Target, UPF0250 protein PN36_04485: MNDEDIDLFDFPCEFSLKVMGKSADDFEVLIVKIVRRHCQDLGAVTTRSSKGGKYMSVTVAITAQSRIQLDALYTELSGHERVVMVL

Starting nanobody, numbered sequentially along the chain: EVQLVESGGGLVQAGGSLRLSCAASGSISSYEGVGWYRQAPGKQRVVVASIPSNGYKYYSNSVKGRFTISRDNAKNTVYLQMNSLKPEDTAVYYCWLYGSDFERYWGQGTQVTVSS

The two are predicted to dock like this:
Amino acid sequence: MNDEDIDLFDFPCEFSLKVMGKSADDFEVLIVKIVRRHCQDLGAVTTRSSKGGKYMSVTVAITAQSRIQLDALYTELSGHERVVMVL
Amino acid sequence: EVQLVESGGGLVQAGGSLRLSCAASGSISSYEGVGWYRQAPGKQRVVVASIPSNGYKYYSNSVKGRFTISRDNAKNTVYLQMNSLKPEDTAVYYCWLYGSDFERYWGQGTQVTVSS
Repeated sequence: MNDEDIDLFDFPCEFSLKVMGKSADDFEVLIVKIVRRHCQDLGAVTTRSSKGGKYMSVTVAITAQSRIQLDALYTELSGHERVVMVL
Repeated sequence: EVQLVESGGGLVQAGGSLRLSCAASGSISSYEGVGWYRQAPGKQRVVVASIPSNGYKYYSNSVKGRFTISRDNAKNTVYLQMNSLKPEDTAVYYCWLYGSDFERYWGQGTQVTVSS
């Protein structure tokens, strides 16, 4: 067992996930669709745009059930071509 | 404005360890996330590890269990401890910082070369 892999969180726990990408009409729907593949209960979903409108971020409240679930979610988002950054 | 300077790279034998450092000048109290990505010759940049503002530590599957990301707020420094290094870890490693209002910063990178 690797001590770095010991969960620092008591699951289930609340997380606020922020995903940045280029502005597009379908970006929020895309991110929510991806998050729903991993989490069934979503809380608030909010969207913000950068000052020139070139980028947007989608913030999704989730209840994380395990470290494995979070790892899979962050892996899919971090590898997605439409995603610039996961925060 | 934030400047990021990476250090700690070099040539190391397979199985060895390196500790990368990323010193941030300026204020990082407004950051929303920090991390490391790497780019091997001819490949796209890939995220290696990150610490989003919610405190979750992400690791790519290729480094999970071998690499550890950490942050020292007093020194405005982010670290990547790399253990059990393999030749496929050879790449230029870049730290990045994401600030509020969609600000993005990254350094010039530090070369890590792992020989067999």

All structures described here, and every rise, fall or lack of change in binding, were predicted by computation rather than measured.

## Step 1: Y98R

The CDR3 substitution Y98R lowered computed binding. Arginine kept the tyrosine's contacts with target M20, M85 and L87, but the nanobody settled differently. Binder E32 gained a salt bridge to target R48, while binder P52 left target Y74 and binder F102 left target S49. The rearrangement may have cost more than it supplied.

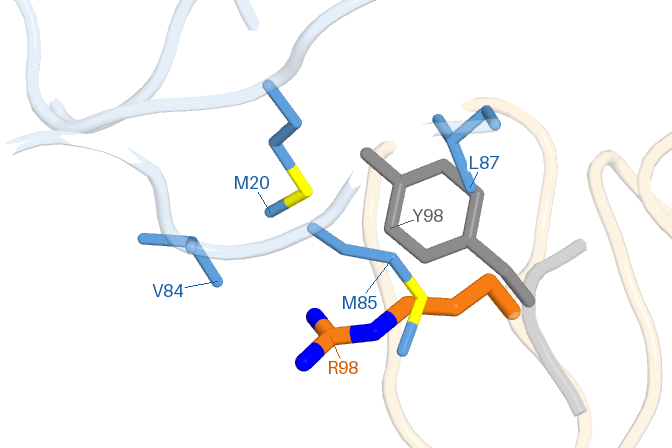
Y98R beside target M20, M85 and L87, with the old side chain gray, the new one orange and target residues blue. Each close-up shows one of several predicted models, with close polar atoms joined by dashes; only those that persist from model to model count as bonds in the text.

## Step 2: Y58F

With Y58F in CDR2, computed binding stayed about level, and the starting design remained the incumbent. Phenylalanine lay against the same helical target residues as tyrosine, Y74, T75 and S78, suggesting that the hydroxyl was dispensable.

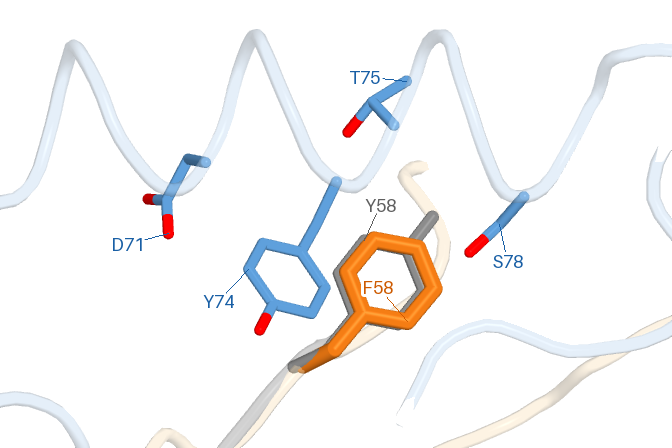
Y58F with target Y74, T75 and S78.

## Step 3: R104I

R104I in CDR3 made little difference to computed binding and was not kept. The arginine's hydrogen bond to target Y55 gave way to nonpolar contact with target M20 and M85. The nanobody also moved, bringing its W106 onto target M85 but breaking the hydrogen bonds from its N54 to target S16 and Y74. Gains and losses apparently balanced.

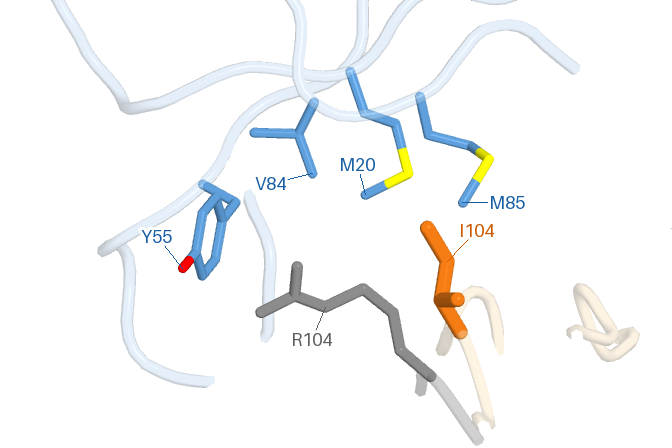
R104I among target M20, Y55 and M85.

## Step 4: E32R, Y56L and Y59H

Computed binding fell sharply when E32R in CDR1 was combined with Y56L and Y59H in CDR2, and the variant could not be placed reliably. Binder E32 had formed a salt bridge with target K18, which arginine might repel. Binder Y56 had nestled among target F15, R67, L70 and Y74 and hydrogen-bonded to D71, a bond leucine's side chain cannot make. Binder Y59 had no persistent contact. The loss could not be assigned to any one substitution.

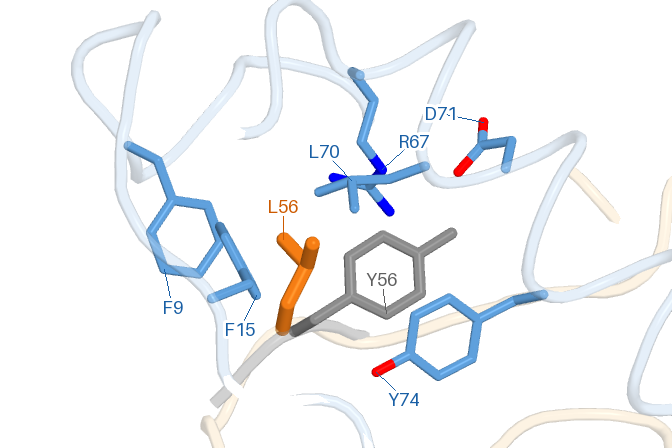
Y56L, laid onto the earlier design's pose, with target F15, R67, L70, D71 and Y74.

## Step 5: F102Y

F102Y in CDR3 sent computed binding down. The phenylalanine had covered a broad target patch made of M20, R48, S49, S50, Y55, M56 and S57. Tyrosine gained a hydrogen bond to target K18 but lost S49, Y55 and M56, and binder P52 parted from target Y74. Accommodating the hydroxyl seemed to compromise the ring's fit.

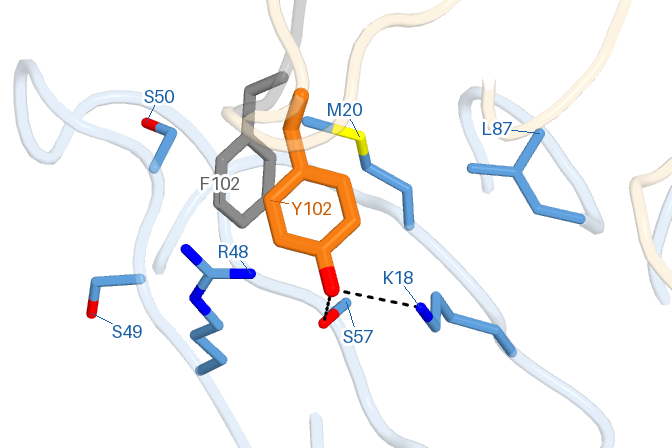
F102Y with target K18, M20, R48, S50 and S57.

## Step 6: F102S

Computed binding also dropped with F102S. The small, polar serine made no lasting contact with the patch the ring had covered, and the nanobody changed position. A new contact between binder R104 and target M85 evidently did not compensate.

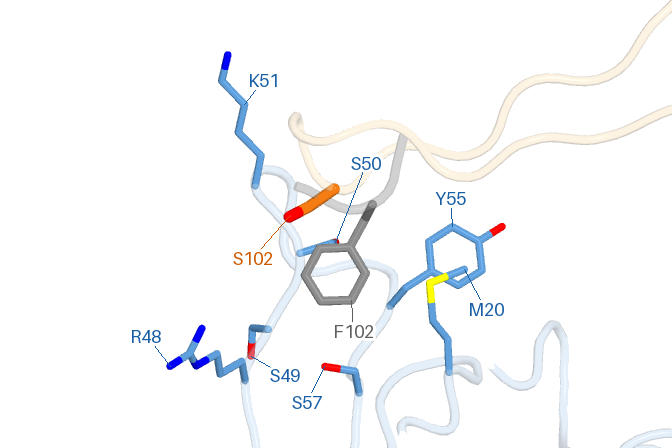
F102S facing target M20, R48, S49, S50 and Y55.

## Step 7: F102R

Arginine at the same position, F102R, reduced computed binding. It traded all of the ring's packing for a hydrogen bond to the backbone of target S49, and binder N54 lost its bond to the target S16 backbone. A long, charged side chain appeared to be a poor substitute for a flat, nonpolar one.

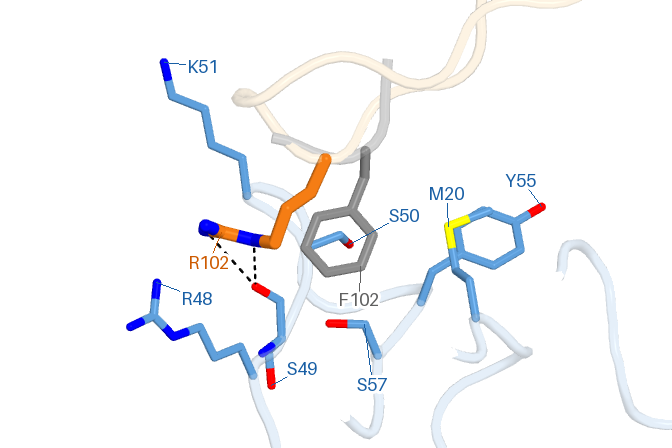
F102R near target R48, S49 and S50.

## Step 8: F102V

The F102V substitution took computed binding down as well. Valine still touched target R48, S49, S50 and M56 but no longer reached M20, Y55 or S57, although the backbone of binder S100 gained a hydrogen bond to target R48. Each single replacement of F102 had covered less of the patch, which suggested that shape mattered as well as hydrophobicity.

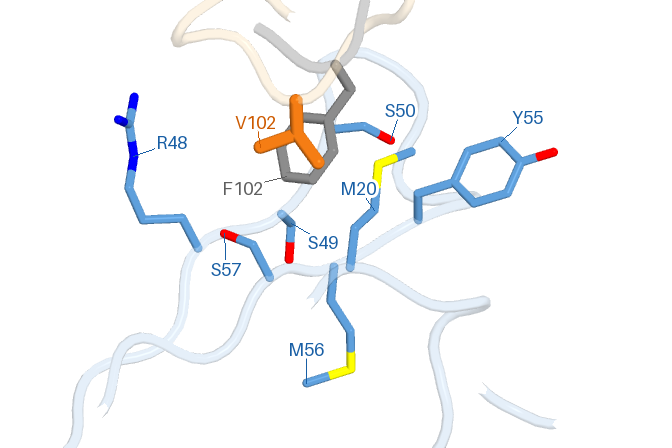
F102V with target M20, R48, S49, S50 and M56.

## Step 9: Y56N, F102W and R104G

Together, Y56N, F102W and R104G lowered computed binding, leaving no trustworthy model of the complex. They removed the aromatic ring at binder position 56, enlarged the one at 102 and took away the side chain that had hydrogen-bonded to target Y55. Any of these could have contributed, so the step gave no separate verdict on tryptophan.

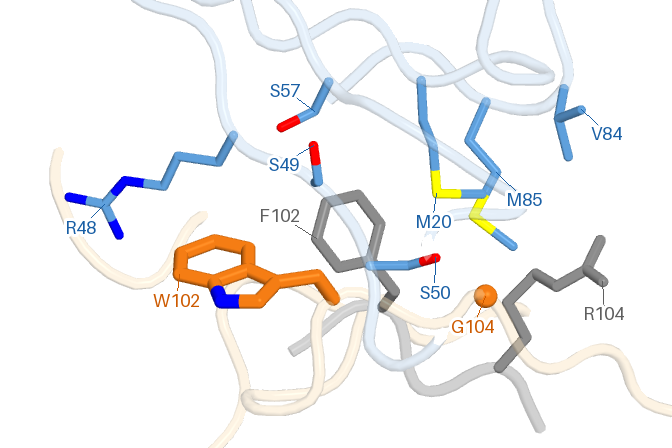
F102W and R104G with target M20, R48, S50 and M85.

## Step 10: Y98K

Y98K left computed binding essentially unchanged and was not adopted. Lysine stayed against target M85 and L87, presumably through its hydrocarbon stem, but lost M20, while binder P52 lost target Y74. An aromatic ring thus seemed unnecessary here, and positive charge alone could not explain the drop with arginine.

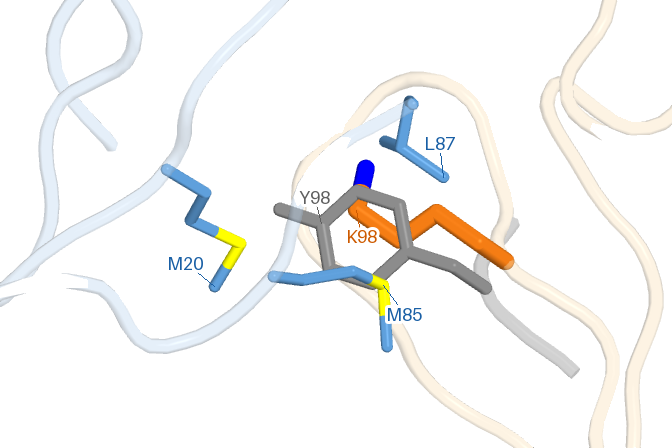
Y98K beside target M20, M85 and L87.

## Step 11: N54Q

Computed binding went up with N54Q in CDR2, and this variant became the incumbent. Glutamine retained the contact with target F15 and the hydrogen bond to the S16 backbone, gave up the bond to Y74, and added packing against S16. Elsewhere, binder R104 reached target M85, and binder Y58 exchanged contact with target S78 for a hydrogen bond to T75. The extra methylene may have seated the amide more comfortably along the target strand.

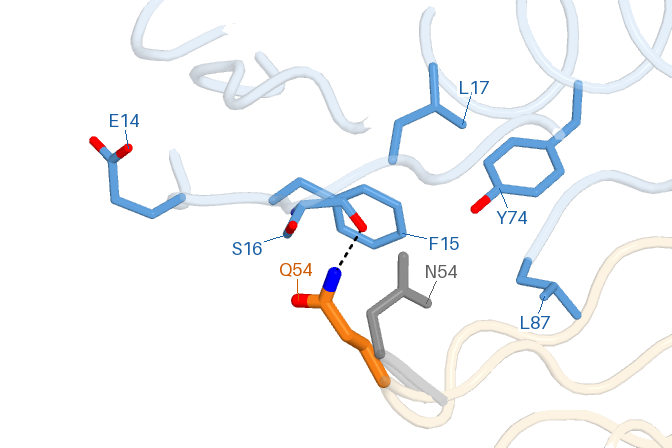
N54Q with target F15, S16 and Y74.

## Step 12: Q54R

Q54R brought computed binding down from that of the new incumbent. Arginine held none of the glutamine's contacts with target F15 and S16, and binder R104 slipped off target M85. The exposed backbone there seemed better served by a neutral amide, which can both donate and accept hydrogen bonds.

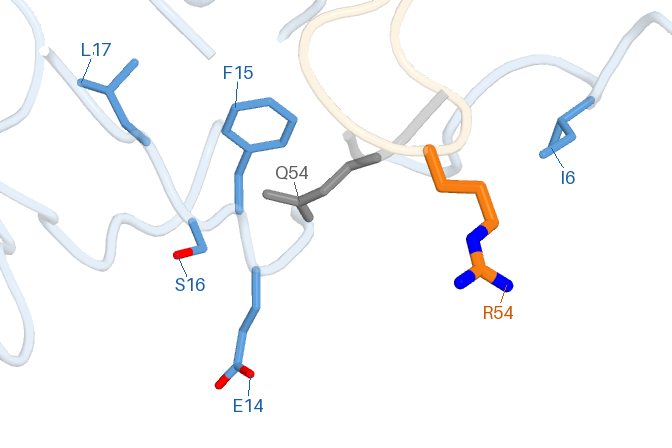
Q54R near target E14, F15 and S16.

## Step 13: Y98M

With Y98M, computed binding declined. Methionine touched the same target residues as tyrosine, M20, M85 and L87, so its own contacts offered no explanation. Nearby, binder D101 lost a salt bridge to target R48, and binder R104 lost its packing against target M20 and Y55. These losses may have outweighed the gains, which included binder Y37 meeting target M85 and binder Q54 bonding to target Y74.

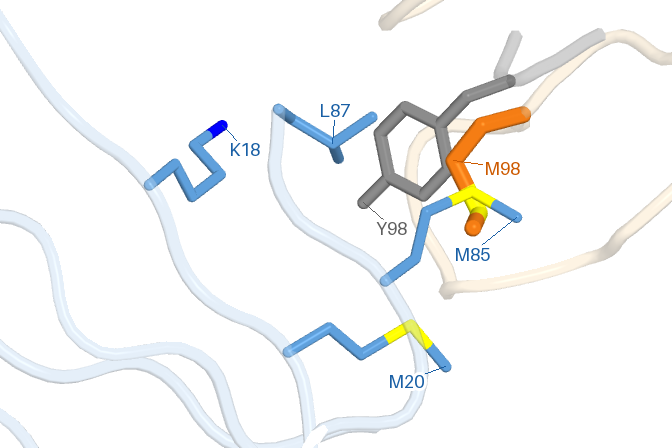
Y98M against target M20, M85 and L87.

## Step 14: V34L, Y58F and Y98A

The combination of V34L, Y58F and Y98A raised computed binding, and all three were carried forward. Position 34 in CDR1 had no consistent target contact before or after. Binder F58 lacked the hydrogen bond to target T75 but regained S78, while binder A98 touched only target L87. Binder E32 added packing against target K18, and the binder S100 backbone bonded to target R48. A smaller residue at 98 may have let CDR3 settle better, but neither Y98A nor V34L was tested alone, and Y58F had been neutral in an earlier background.

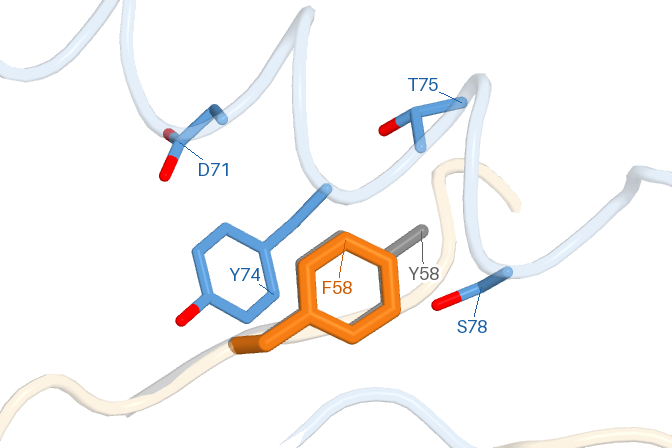
Y58F, one of this step's substitutions, with target Y74, T75 and S78.

## Step 15: P52V

P52V in CDR2 pushed computed binding up and gave a new incumbent. Valine met target Y74 and L87 just as proline had, so the visible differences lay elsewhere. Binder S53 gained target F15, binder Q54 gained target F9, and the binder S100 backbone bonded to target K18. Packing of binder E32 against target K18 and of binder R104 against target V84 was lost. Removing proline's backbone constraint plausibly let the loop adjust while keeping a nonpolar contact.

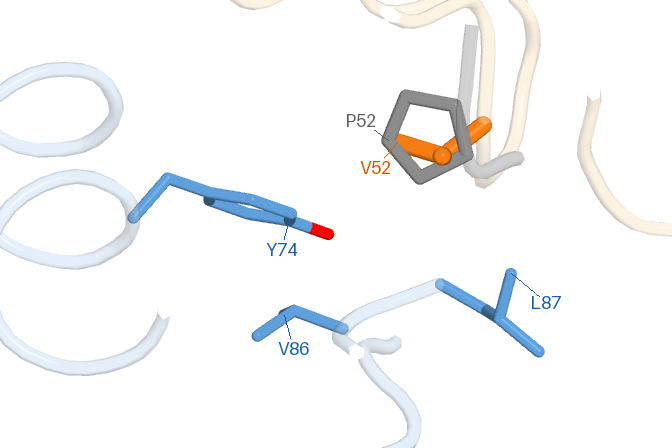
P52V beside target Y74 and L87.

## Step 16: A98I

Computed binding went down with A98I, even though isoleucine added target M85 to the alanine's contact with L87. Binder S53 and D101 found new hydrogen bonds, but binder Y56 lost its bond to the target L70 backbone, binder W96 left target L87, and binder S100 lost its backbone bond to target K18. The branched side chain may have disturbed neighbors that already fitted well.

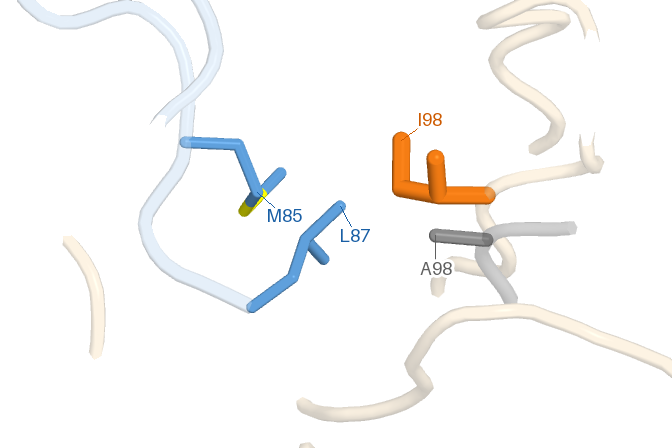
A98I with target M85 and L87.

## Step 17: V52L, Q54V and Y56F

Three CDR2 substitutions, V52L, Q54V and Y56F, together decreased computed binding. Binder L52 kept target Y74 and L87. Binder V54 kept only target F15, losing F9 and the hydrogen bonds to the E14 and S16 backbone. Binder F56 preserved the ring's packing but lost the bonds to target L70 and D71, and binder S53 let go of target F15 and S16. Stripping the loop of hydrogen bonds was a likely cause, though no substitution was isolated.

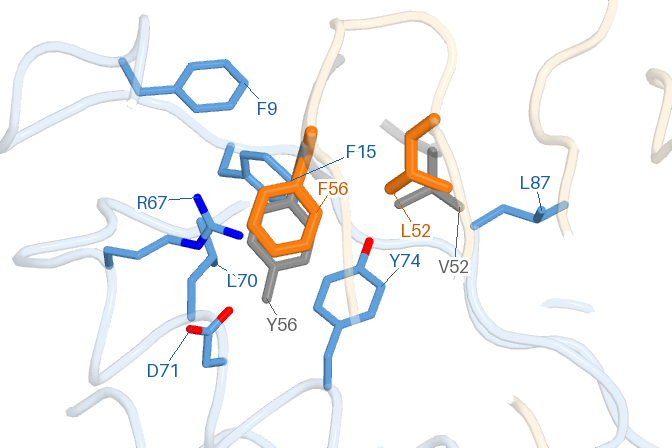
Y56F and V52L with target F15, L70, D71, Y74 and L87.

## Step 18: S100D

Computed binding held roughly steady with S100D in CDR3, so the incumbent stood. The residue's backbone kept its hydrogen bond to target R48 and lost the one to K18. Aspartate formed no salt bridge with either, consistent with a position that worked mainly through its backbone.

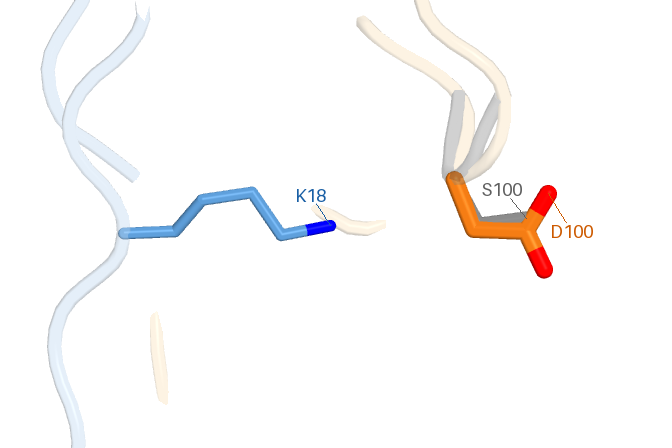
S100D near target K18.

## Step 19: F58L

F58L caused a large fall in computed binding. Leucine retained only target Y74, losing T75 and S78, and binder Y56 lost its bond to the target L70 backbone. A new contact between binder A98 and target M85 did not make up for this. Since tyrosine and phenylalanine had been interchangeable, the target helix appeared to need the breadth of an aromatic ring.

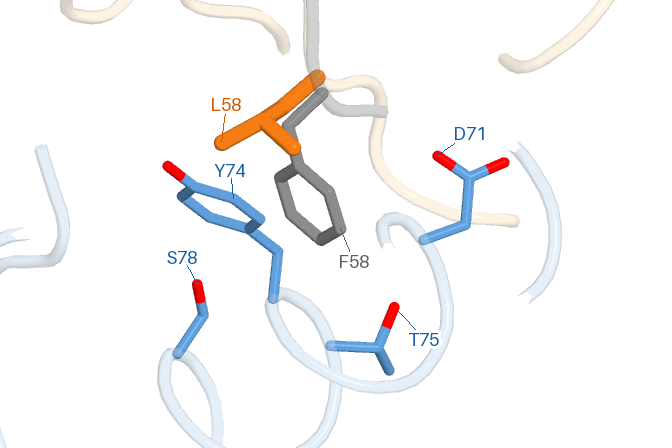
F58L with target Y74, T75 and S78.

## What the target favored

The best design came from step 15 and carried V34L, P52V, N54Q, Y58F and Y98A. Its computed binding was far above that of the starting nanobody, and its interface was predicted with confidence.

Best design: EVQLVESGGGLVQAGGSLRLSCAASGSISSYEGLGWYRQAPGKQRVVVASIVSQGYKFYSNSVKGRFTISRDNAKNTVYLQMNSLKPEDTAVYYCWLAGSDFERYWGQGTQVTVSS

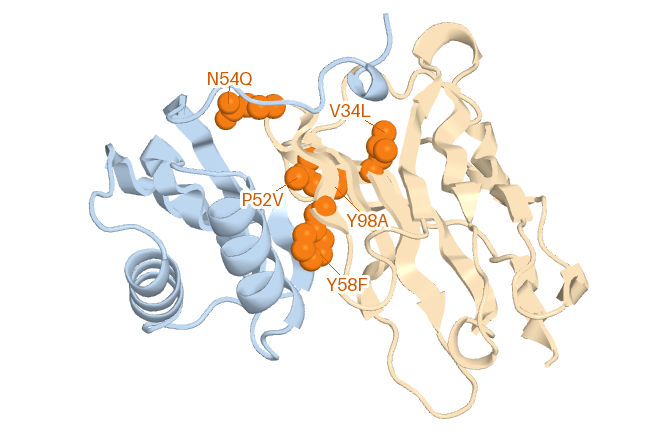
The whole final complex, with the target pale blue, the binder pale orange and side chains that differ from the start shown as orange spheres.

The predictions favored two aromatic anchors: phenylalanine or tyrosine at binder position 58, across target Y74, T75 and S78, and phenylalanine at 102, over target M20, R48 to S50 and Y55 to S57. Binder Y56 supplied both packing around target F15 and Y74 and a hydrogen bond to D71, although it was never changed alone. In the same loop, the predictions preferred valine to proline at 52 and glutamine at 54, facing the target backbone at E14 and S16.

Near target M85 and L87, alanine at binder position 98 was enough alongside W96, while positions 100 and 104 each tolerated the single substitution tried. Salt bridges from binder E32, K64 and D101 to target K18, D71 and R48, respectively, completed the modelled interface, but their individual value was untested.

The predictions argued against leucine at binder position 58, replacing F102, arginine at 54, and arginine, methionine or isoleucine at 98. They also suggested caution about removing the hydrogen-bonding groups of CDR2, or about adding a contact at the expense of neighboring ones.